# Side-chain swaps in a minibinder against a Streptomyces DUF4279 protein

The target was a DUF4279 domain-containing protein from Streptomyces, possibly a single domain of it. Its site comprised exposed β-strands with neighbouring helices and loops.

Target sequence: MSASQSKSKETGGRPMLDQGSGWESAQAALIVSRPGLALEAVDAALGLKGTEPRQAGTGLAVLAETSWSYRPTEKSTDVEQHITALVSDLLPLQGRLDGLRAQGYRMHIDVSGFVTSNSACQLNANTIALIEQLGIPISFTTRVAKGEDDSAWLESMLR

Starting binder, 93 residues: SDNDPLTIYQRKDYVAIEDSNGEFLLDEDGKPLKIDEGEIIIFELDDYYVVVEREEDDDEVEIRVLLNFNKSRPPKPLPYKDKSVTESPSFSN

A model of the two together, with the target as the first chain:
Amino acid sequence: MSASQSKSKETGGRPMLDQGSGWESAQAALIVSRPGLALEAVDAALGLKGTEPRQAGTGLAVLAETSWSYRPTEKSTDVEQHITALVSDLLPLQGRLDGLRAQGYRMHIDVSGFVTSNSACQLNANTIALIEQLGIPISFTTRVAKGEDDSAWLESMLR
Amino acid sequence: SDNDPLTIYQRKDYVAIEDSNGEFLLDEDGKPLKIDEGEIIIFELDDYYVVVEREEDDDEVEIRVLLNFNKSRPPKPLPYKDKSVTESPSFSN
């Protein structure tokens, strides 16, 4: 029986997080992209109002294709609330999303935010089932500030 | 129906993904996945695909973990500029 799978998770515990998930901000957006994308065309196809993404899901990297971003107005540090709000808006649009995909648009859901140096995000089974129903990949884009300097770390070691 | 919860853990330059059985997606040495600057790693698992990417500048580190639960559409890396793609570590026979 080489499948004693639950034992490996029990030995380490979860020392990465003392409190909370480590997410200090959170948002979720649908990102739609295609060369030559016109924002108004995607607005009309989905019945939503989107914008060009400035920081959503594209933090340090730049998308090669023109993109359209839609984000519900959810305000929370609870990642699942952002996902649920977005998914609720998208499920009634499944046919329209499928239509855009057939026209060569690429799409994904981006969940992004600033985190502490250690973070965790749990996706509940129900949430995963809804994302699977949409058939749209979901990304988790975490940003964390680099440490100010190594001298604090070095000083602690030299004591 | 067969979807189980997942937990994504991140520490600055490491990623670990824990399934409902407590099993972690780990490298060949049994350690959390270490992601280098500009690296893209792709994993195909039984129920979903995972793509992990890392970027940094002077001020921030950014980690992206892409999950695709639709096995009928294999994932492609997101179309970011100036990216090189590295296949997952091989699981030698």

All structures and binding outcomes here were computed, and none was measured. In the starting model, the binder's first strand paired with target residues S119 to L123, and its fifth strand with target I138 to V144. Each trial altered the template, meaning the best design up to that point.

Trial 1. On the matter of L6I, predicted binding was essentially unaffected. In the binder's first strand, isoleucine reproduced both leucine's backbone hydrogen bonding with target L123 and its packing against target I128. Binder N3 and P5 lost their contacts, at little apparent cost. Either aliphatic side chain seemed to serve, and the template kept leucine.

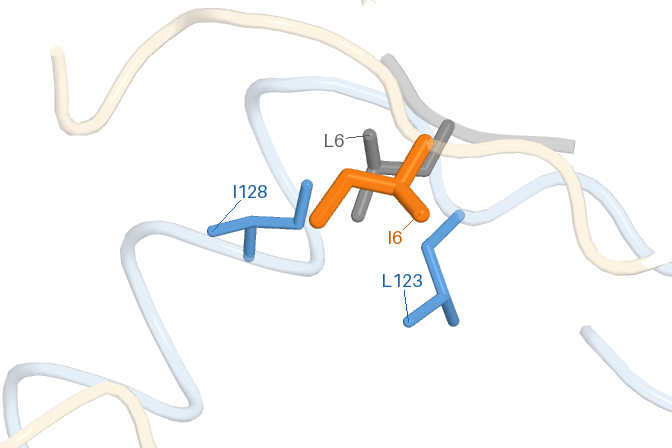
L6I beside target L123 and I128, with the old side chain gray, the new one orange and target residues blue. Only one of the repeated predictions is pictured each time, with dashes for its possible hydrogen bonds; the discussion ignores those that don't recur across predictions.

Trial 2. Adding N21L to the binder was expected to make binding no different. Neither asparagine nor leucine at this loop position held a lasting contact with the target, so the added hydrophobic surface presumably had nothing to cover. The swap was dropped.

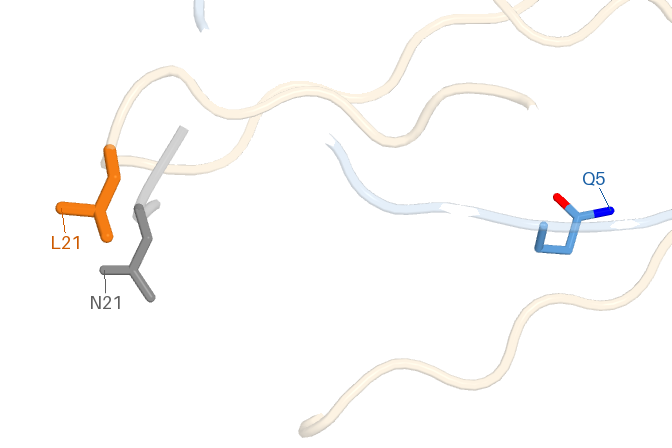
N21L, shown with target Q5.

Trial 3. The computed effect of P5S+Y80I was favorable for binding. Serine, in the loop before the first strand, lay against target N124 as proline had. In another loop, tyrosine had rested on target A61, V62 and L63, whereas isoleucine only grazed A61 and L63. Binder R11 gained a hydrogen bond to target N118, while binder E62 lost one to the backbone of target L60. These contacts did not readily explain the gain, and neither swap could be credited alone. Both entered the template.

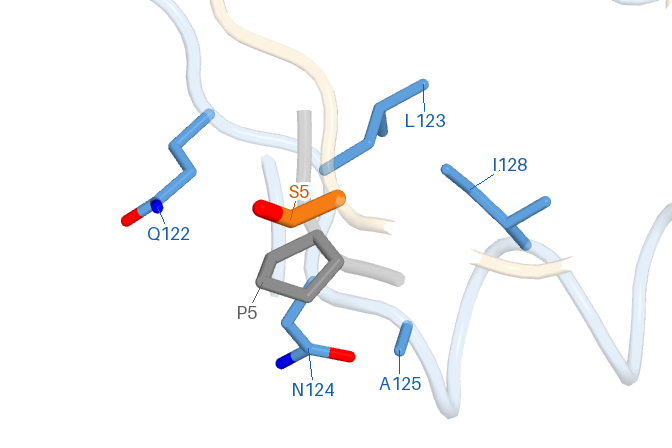
P5S with target Q122, L123, N124, A125 and I128.

Trial 4. With Y14E+V65L, predicted binding suffered. The loop tyrosine had touched target S151, and the glutamate replacing it sat near target E155, where like charges may have repelled. In the fifth strand, leucine preserved valine's backbone pairing with target F140. This trial could not apportion the loss, and neither swap was kept.

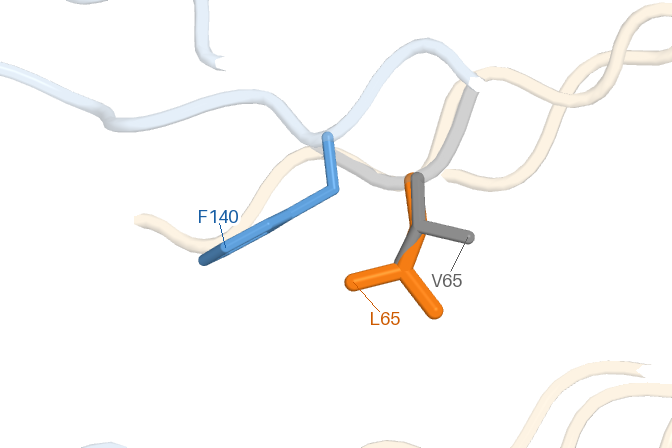
V65L opposite target F140.

Trial 5. Adding S5E+E18V was expected to weaken binding. Glutamate at position 5 kept serine's contact with target N124 and added a hydrogen bond and packing with target Q122. Position 18, in the second strand, had no stable partner before or after. However, binder R11 lost its hydrogen bond to target N118, and binder K12 its backbone pairing with target S117. Those losses may have outweighed the local gain, and the template stood.

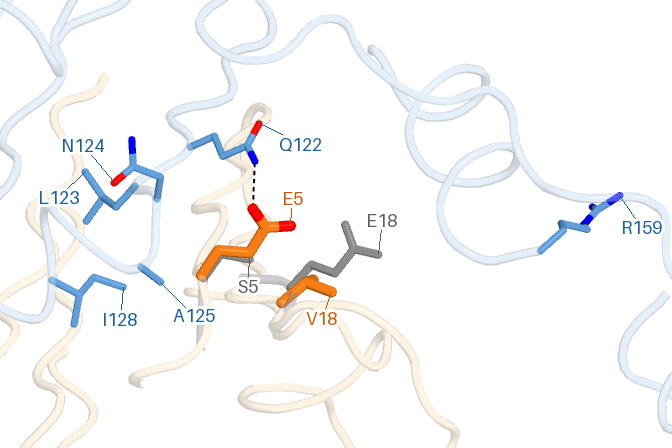
S5E+E18V with target Q122 to A125, I128 and R159.

Trial 6. The modelled effect of A16L+V61Q was unfavorable. Alanine in the second strand had scarcely reached target L154, while leucine met W153, L154 and M157 on that helix. In the fifth strand, glutamine retained valine's backbone pairing with target V144, but its packing moved from K146 to V144. The salt bridge between binder E56 and target K146 also disappeared. Weakened contact around K146 plausibly outweighed the new hydrophobic packing, and the pair was discarded.

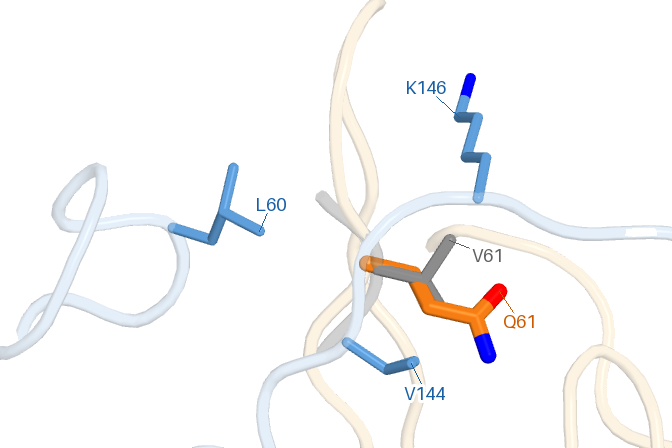
V61Q among target L60, V144 and K146.

Trial 7. As for R11H+K12H, predicted binding was about the same. In the loop after the first strand, arginine had formed a salt bridge with target D150 and lain against W153 and L154. H11 lacked the salt bridge but kept hydrogen bonds to target N118 and the D150 backbone, kept the W153 contact and added a bond to the S117 backbone. Position 12 traded backbone pairing with target S117 for contact with G147. The histidines apparently offered an even exchange and were not adopted.

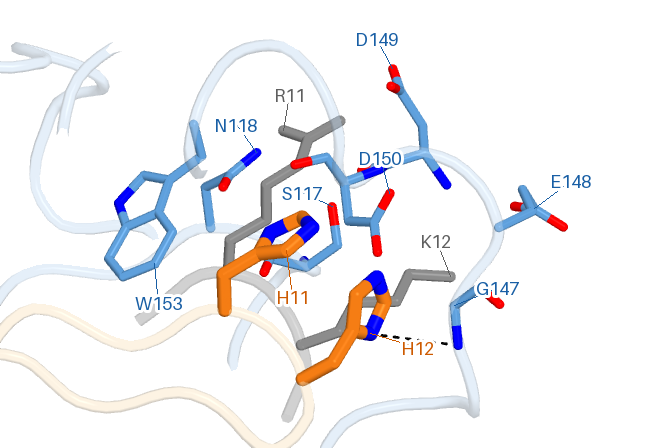
R11H+K12H with target S117, N118, G147 to D150 and W153.

Trial 8. Adding L67E+R73L was expected to make binding far weaker. L67, in the fifth strand, had paired through its backbone with target I138, and the loop residue R73 had lain against the like-charged target R101. The variant could not be placed reliably on the target, so its contacts were unknown. A carboxylate in place of leucine at a hydrophobic strand edge was a plausible cause, although the swaps were not separated. Both were rejected.

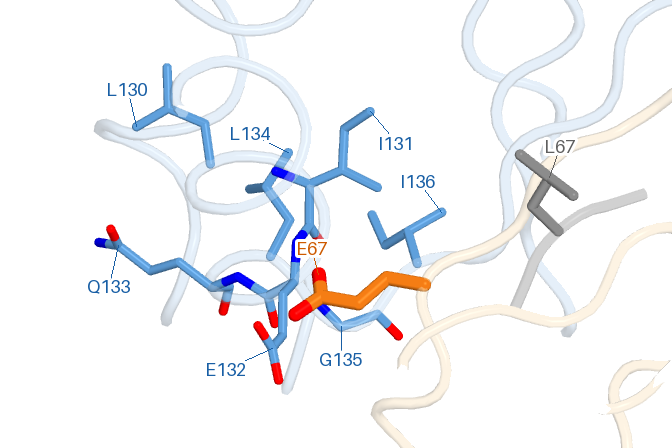
L67E, overlaid on the template's pose, with target L130 to I136.

Trial 9. The computed effect of F69W was neutral. Just beyond the fifth strand, tryptophan covered the same target helix residues as phenylalanine: I128, I131 and E132. The patch seemed to accept either aromatic ring without rewarding the larger, and phenylalanine stayed.

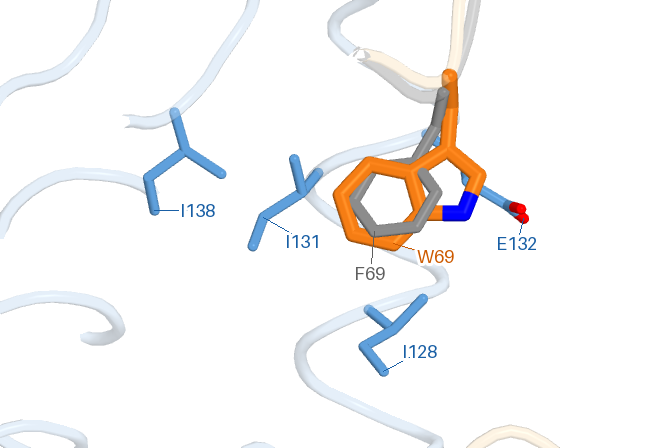
F69W with target I128, I131, E132 and I138.

Trial 10. With V65L alone, predicted binding suffered. Backbone pairing with target F140 again survived, but neighbouring binder R64 lost contact with target S139. Valine is β-branched and favors strand geometry, so the longer leucine may have fitted this junction less well. The swap could therefore have accounted for at least part of the loss in trial 4. Valine remained.

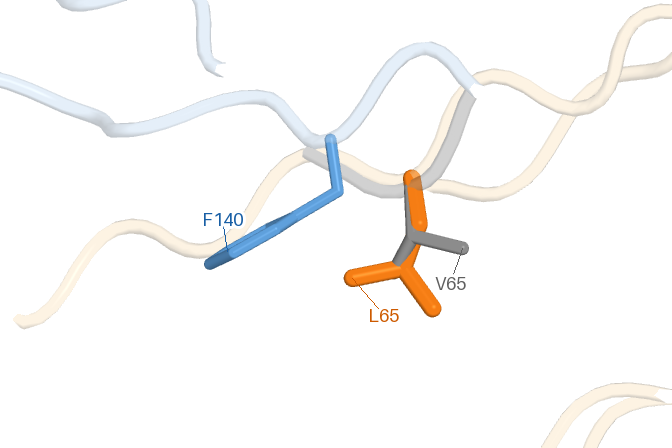
V65L beside target F140.

Trial 11. Adding K12P+K81P was expected to loosen binding. P12 touched target V144 in place of lysine's backbone pairing with S117, while loop position 81 made no persistent contact in either form. The binder shifted on the target, and its T7 left target Q122. Proline lacks an amide hydrogen and restricts the backbone, which may have distorted either loop. The template was unchanged.

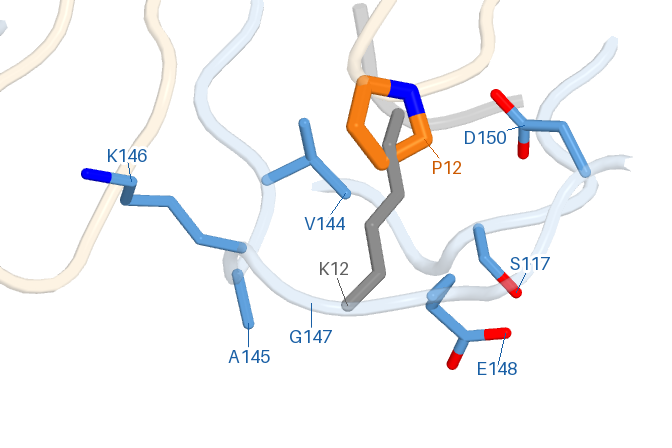
K12P with target S117, V144 to E148 and D150.

Trial 12. The modelled effect of R64W+V65Y was strongly unfavorable. Tryptophan kept arginine's contact with target S139 but lost its hydrogen bond to T141. Tyrosine kept the backbone pairing with target F140 and also leaned on that residue, yet the binder as a whole moved. Adjacent bulky rings probably crowded the fifth strand, consistent with the earlier cost of enlarging V65. Neither was retained.

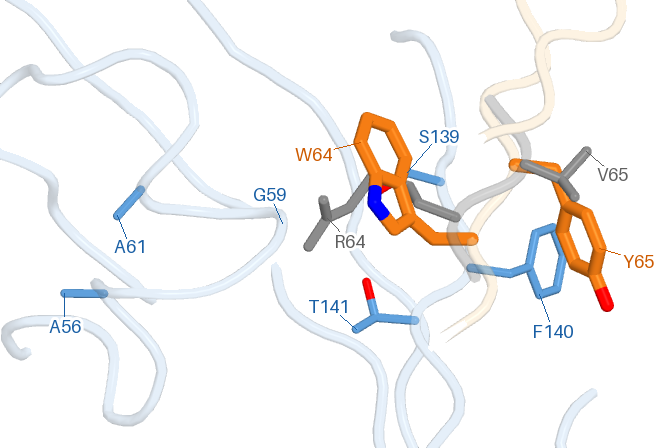
R64W+V65Y with target A56, G59, A61 and S139 to T141.

Trial 13. On the matter of A16L alone, predicted binding improved. Where alanine had only brushed target L154, leucine settled against W153 and M157, probably burying more of the helix's hydrophobic face. Binder Y9 also reached W153, and binder I8 met target L123. Binder K12 lost its pairing with target S117, evidently a dispensable bond. The result implicated V61Q in the loss of trial 6, and A16L joined the template.

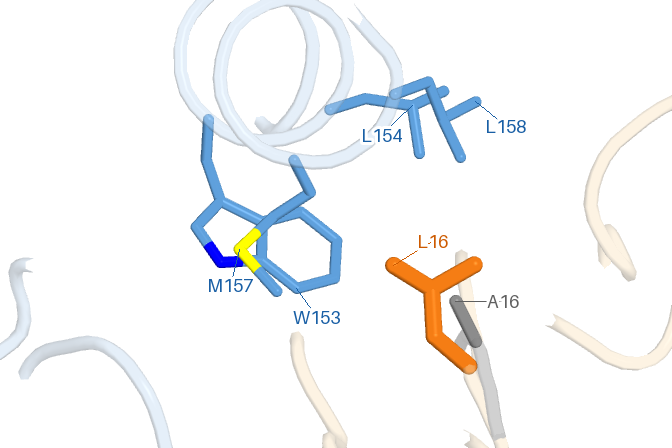
A16L with target W153, L154, M157 and L158.

Trial 14. Adding K12P+R64K was expected to make binding much weaker. In the new template, K12 lay along target K146 and E148 and formed hydrogen bonds to the E148 backbone and D150, whereas proline touched only V144. K64 gave up arginine's packing and hydrogen bond with target L60, gaining a salt bridge to D110 and a hydrogen bond to T141. Binder T7, I8 and Q10 also lost packing. The new salt bridge evidently did not compensate, and both swaps were set aside.

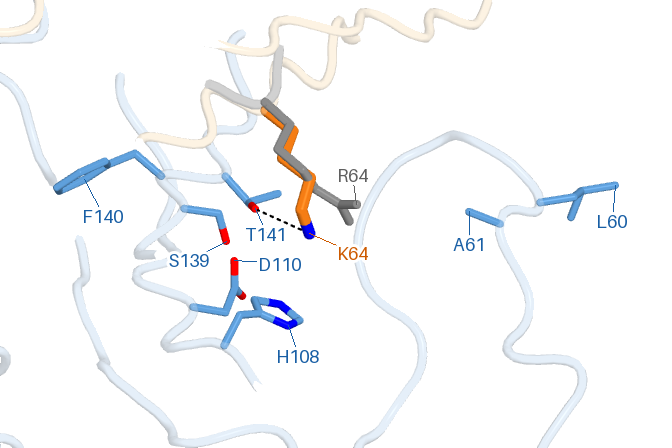
R64K with target L60, A61, H108, D110 and S139 to T141.

Trial 15. The computed effect of K12A was unfavorable. Alanine made only glancing contact with target V144 and D150, forfeiting lysine's packing and hydrogen bonds. Since alanine leaves the backbone amide intact, the loss suggested that the side chain itself mattered. A larger, polar residue seemed suited to this acidic stretch, in keeping with the tolerated histidine and the poorer proline variants. Lysine stayed.

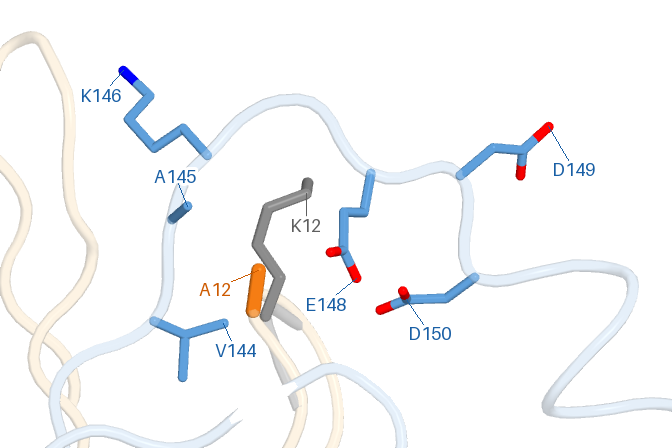
K12A with target V144 to K146 and E148 to D150.

The best design carried P5S+Y80I+A16L. Its interface was modelled with confidence, and its predicted binding was far better than that of the starting binder.

Final sequence: SDNDSLTIYQRKDYVLIEDSNGEFLLDEDGKPLKIDEGEIIIFELDDYYVVVEREEDDDEVEIRVLLNFNKSRPPKPLPIKDKSVTESPSFSN

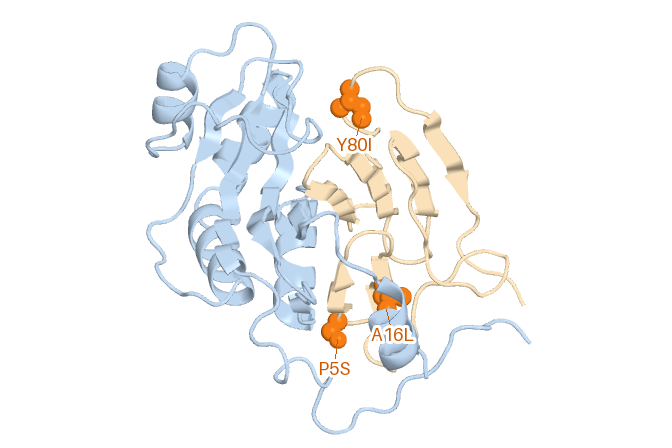
The final complex, with the target pale blue, the binder pale orange and side chains differing from the start as orange spheres.

For this target, the predictions favored backbone pairing along both strand edges: binder L6 and I8 against target L123 and C121, and binder V61, I63, V65 and L67 against target V144, T142, F140 and I138. Around that frame, they favored leucine at binder position 16 for target W153 and M157, an aliphatic residue at 6 and an aromatic one at 69 for the target I128 patch, and sizeable polar or basic residues at 11 and 12 near target E148 and D150. Compact valines were preferred at 61 and 65, and serine at 5 and isoleucine at 80 were favored as a pair.

The predictions argued against enlarging binder V65, trimming K12 to alanine and, by inference, placing glutamine at 61. Proline at 12, glutamate at 14 or 67 and replacement of R64 also warranted caution, although each was tested only alongside another swap.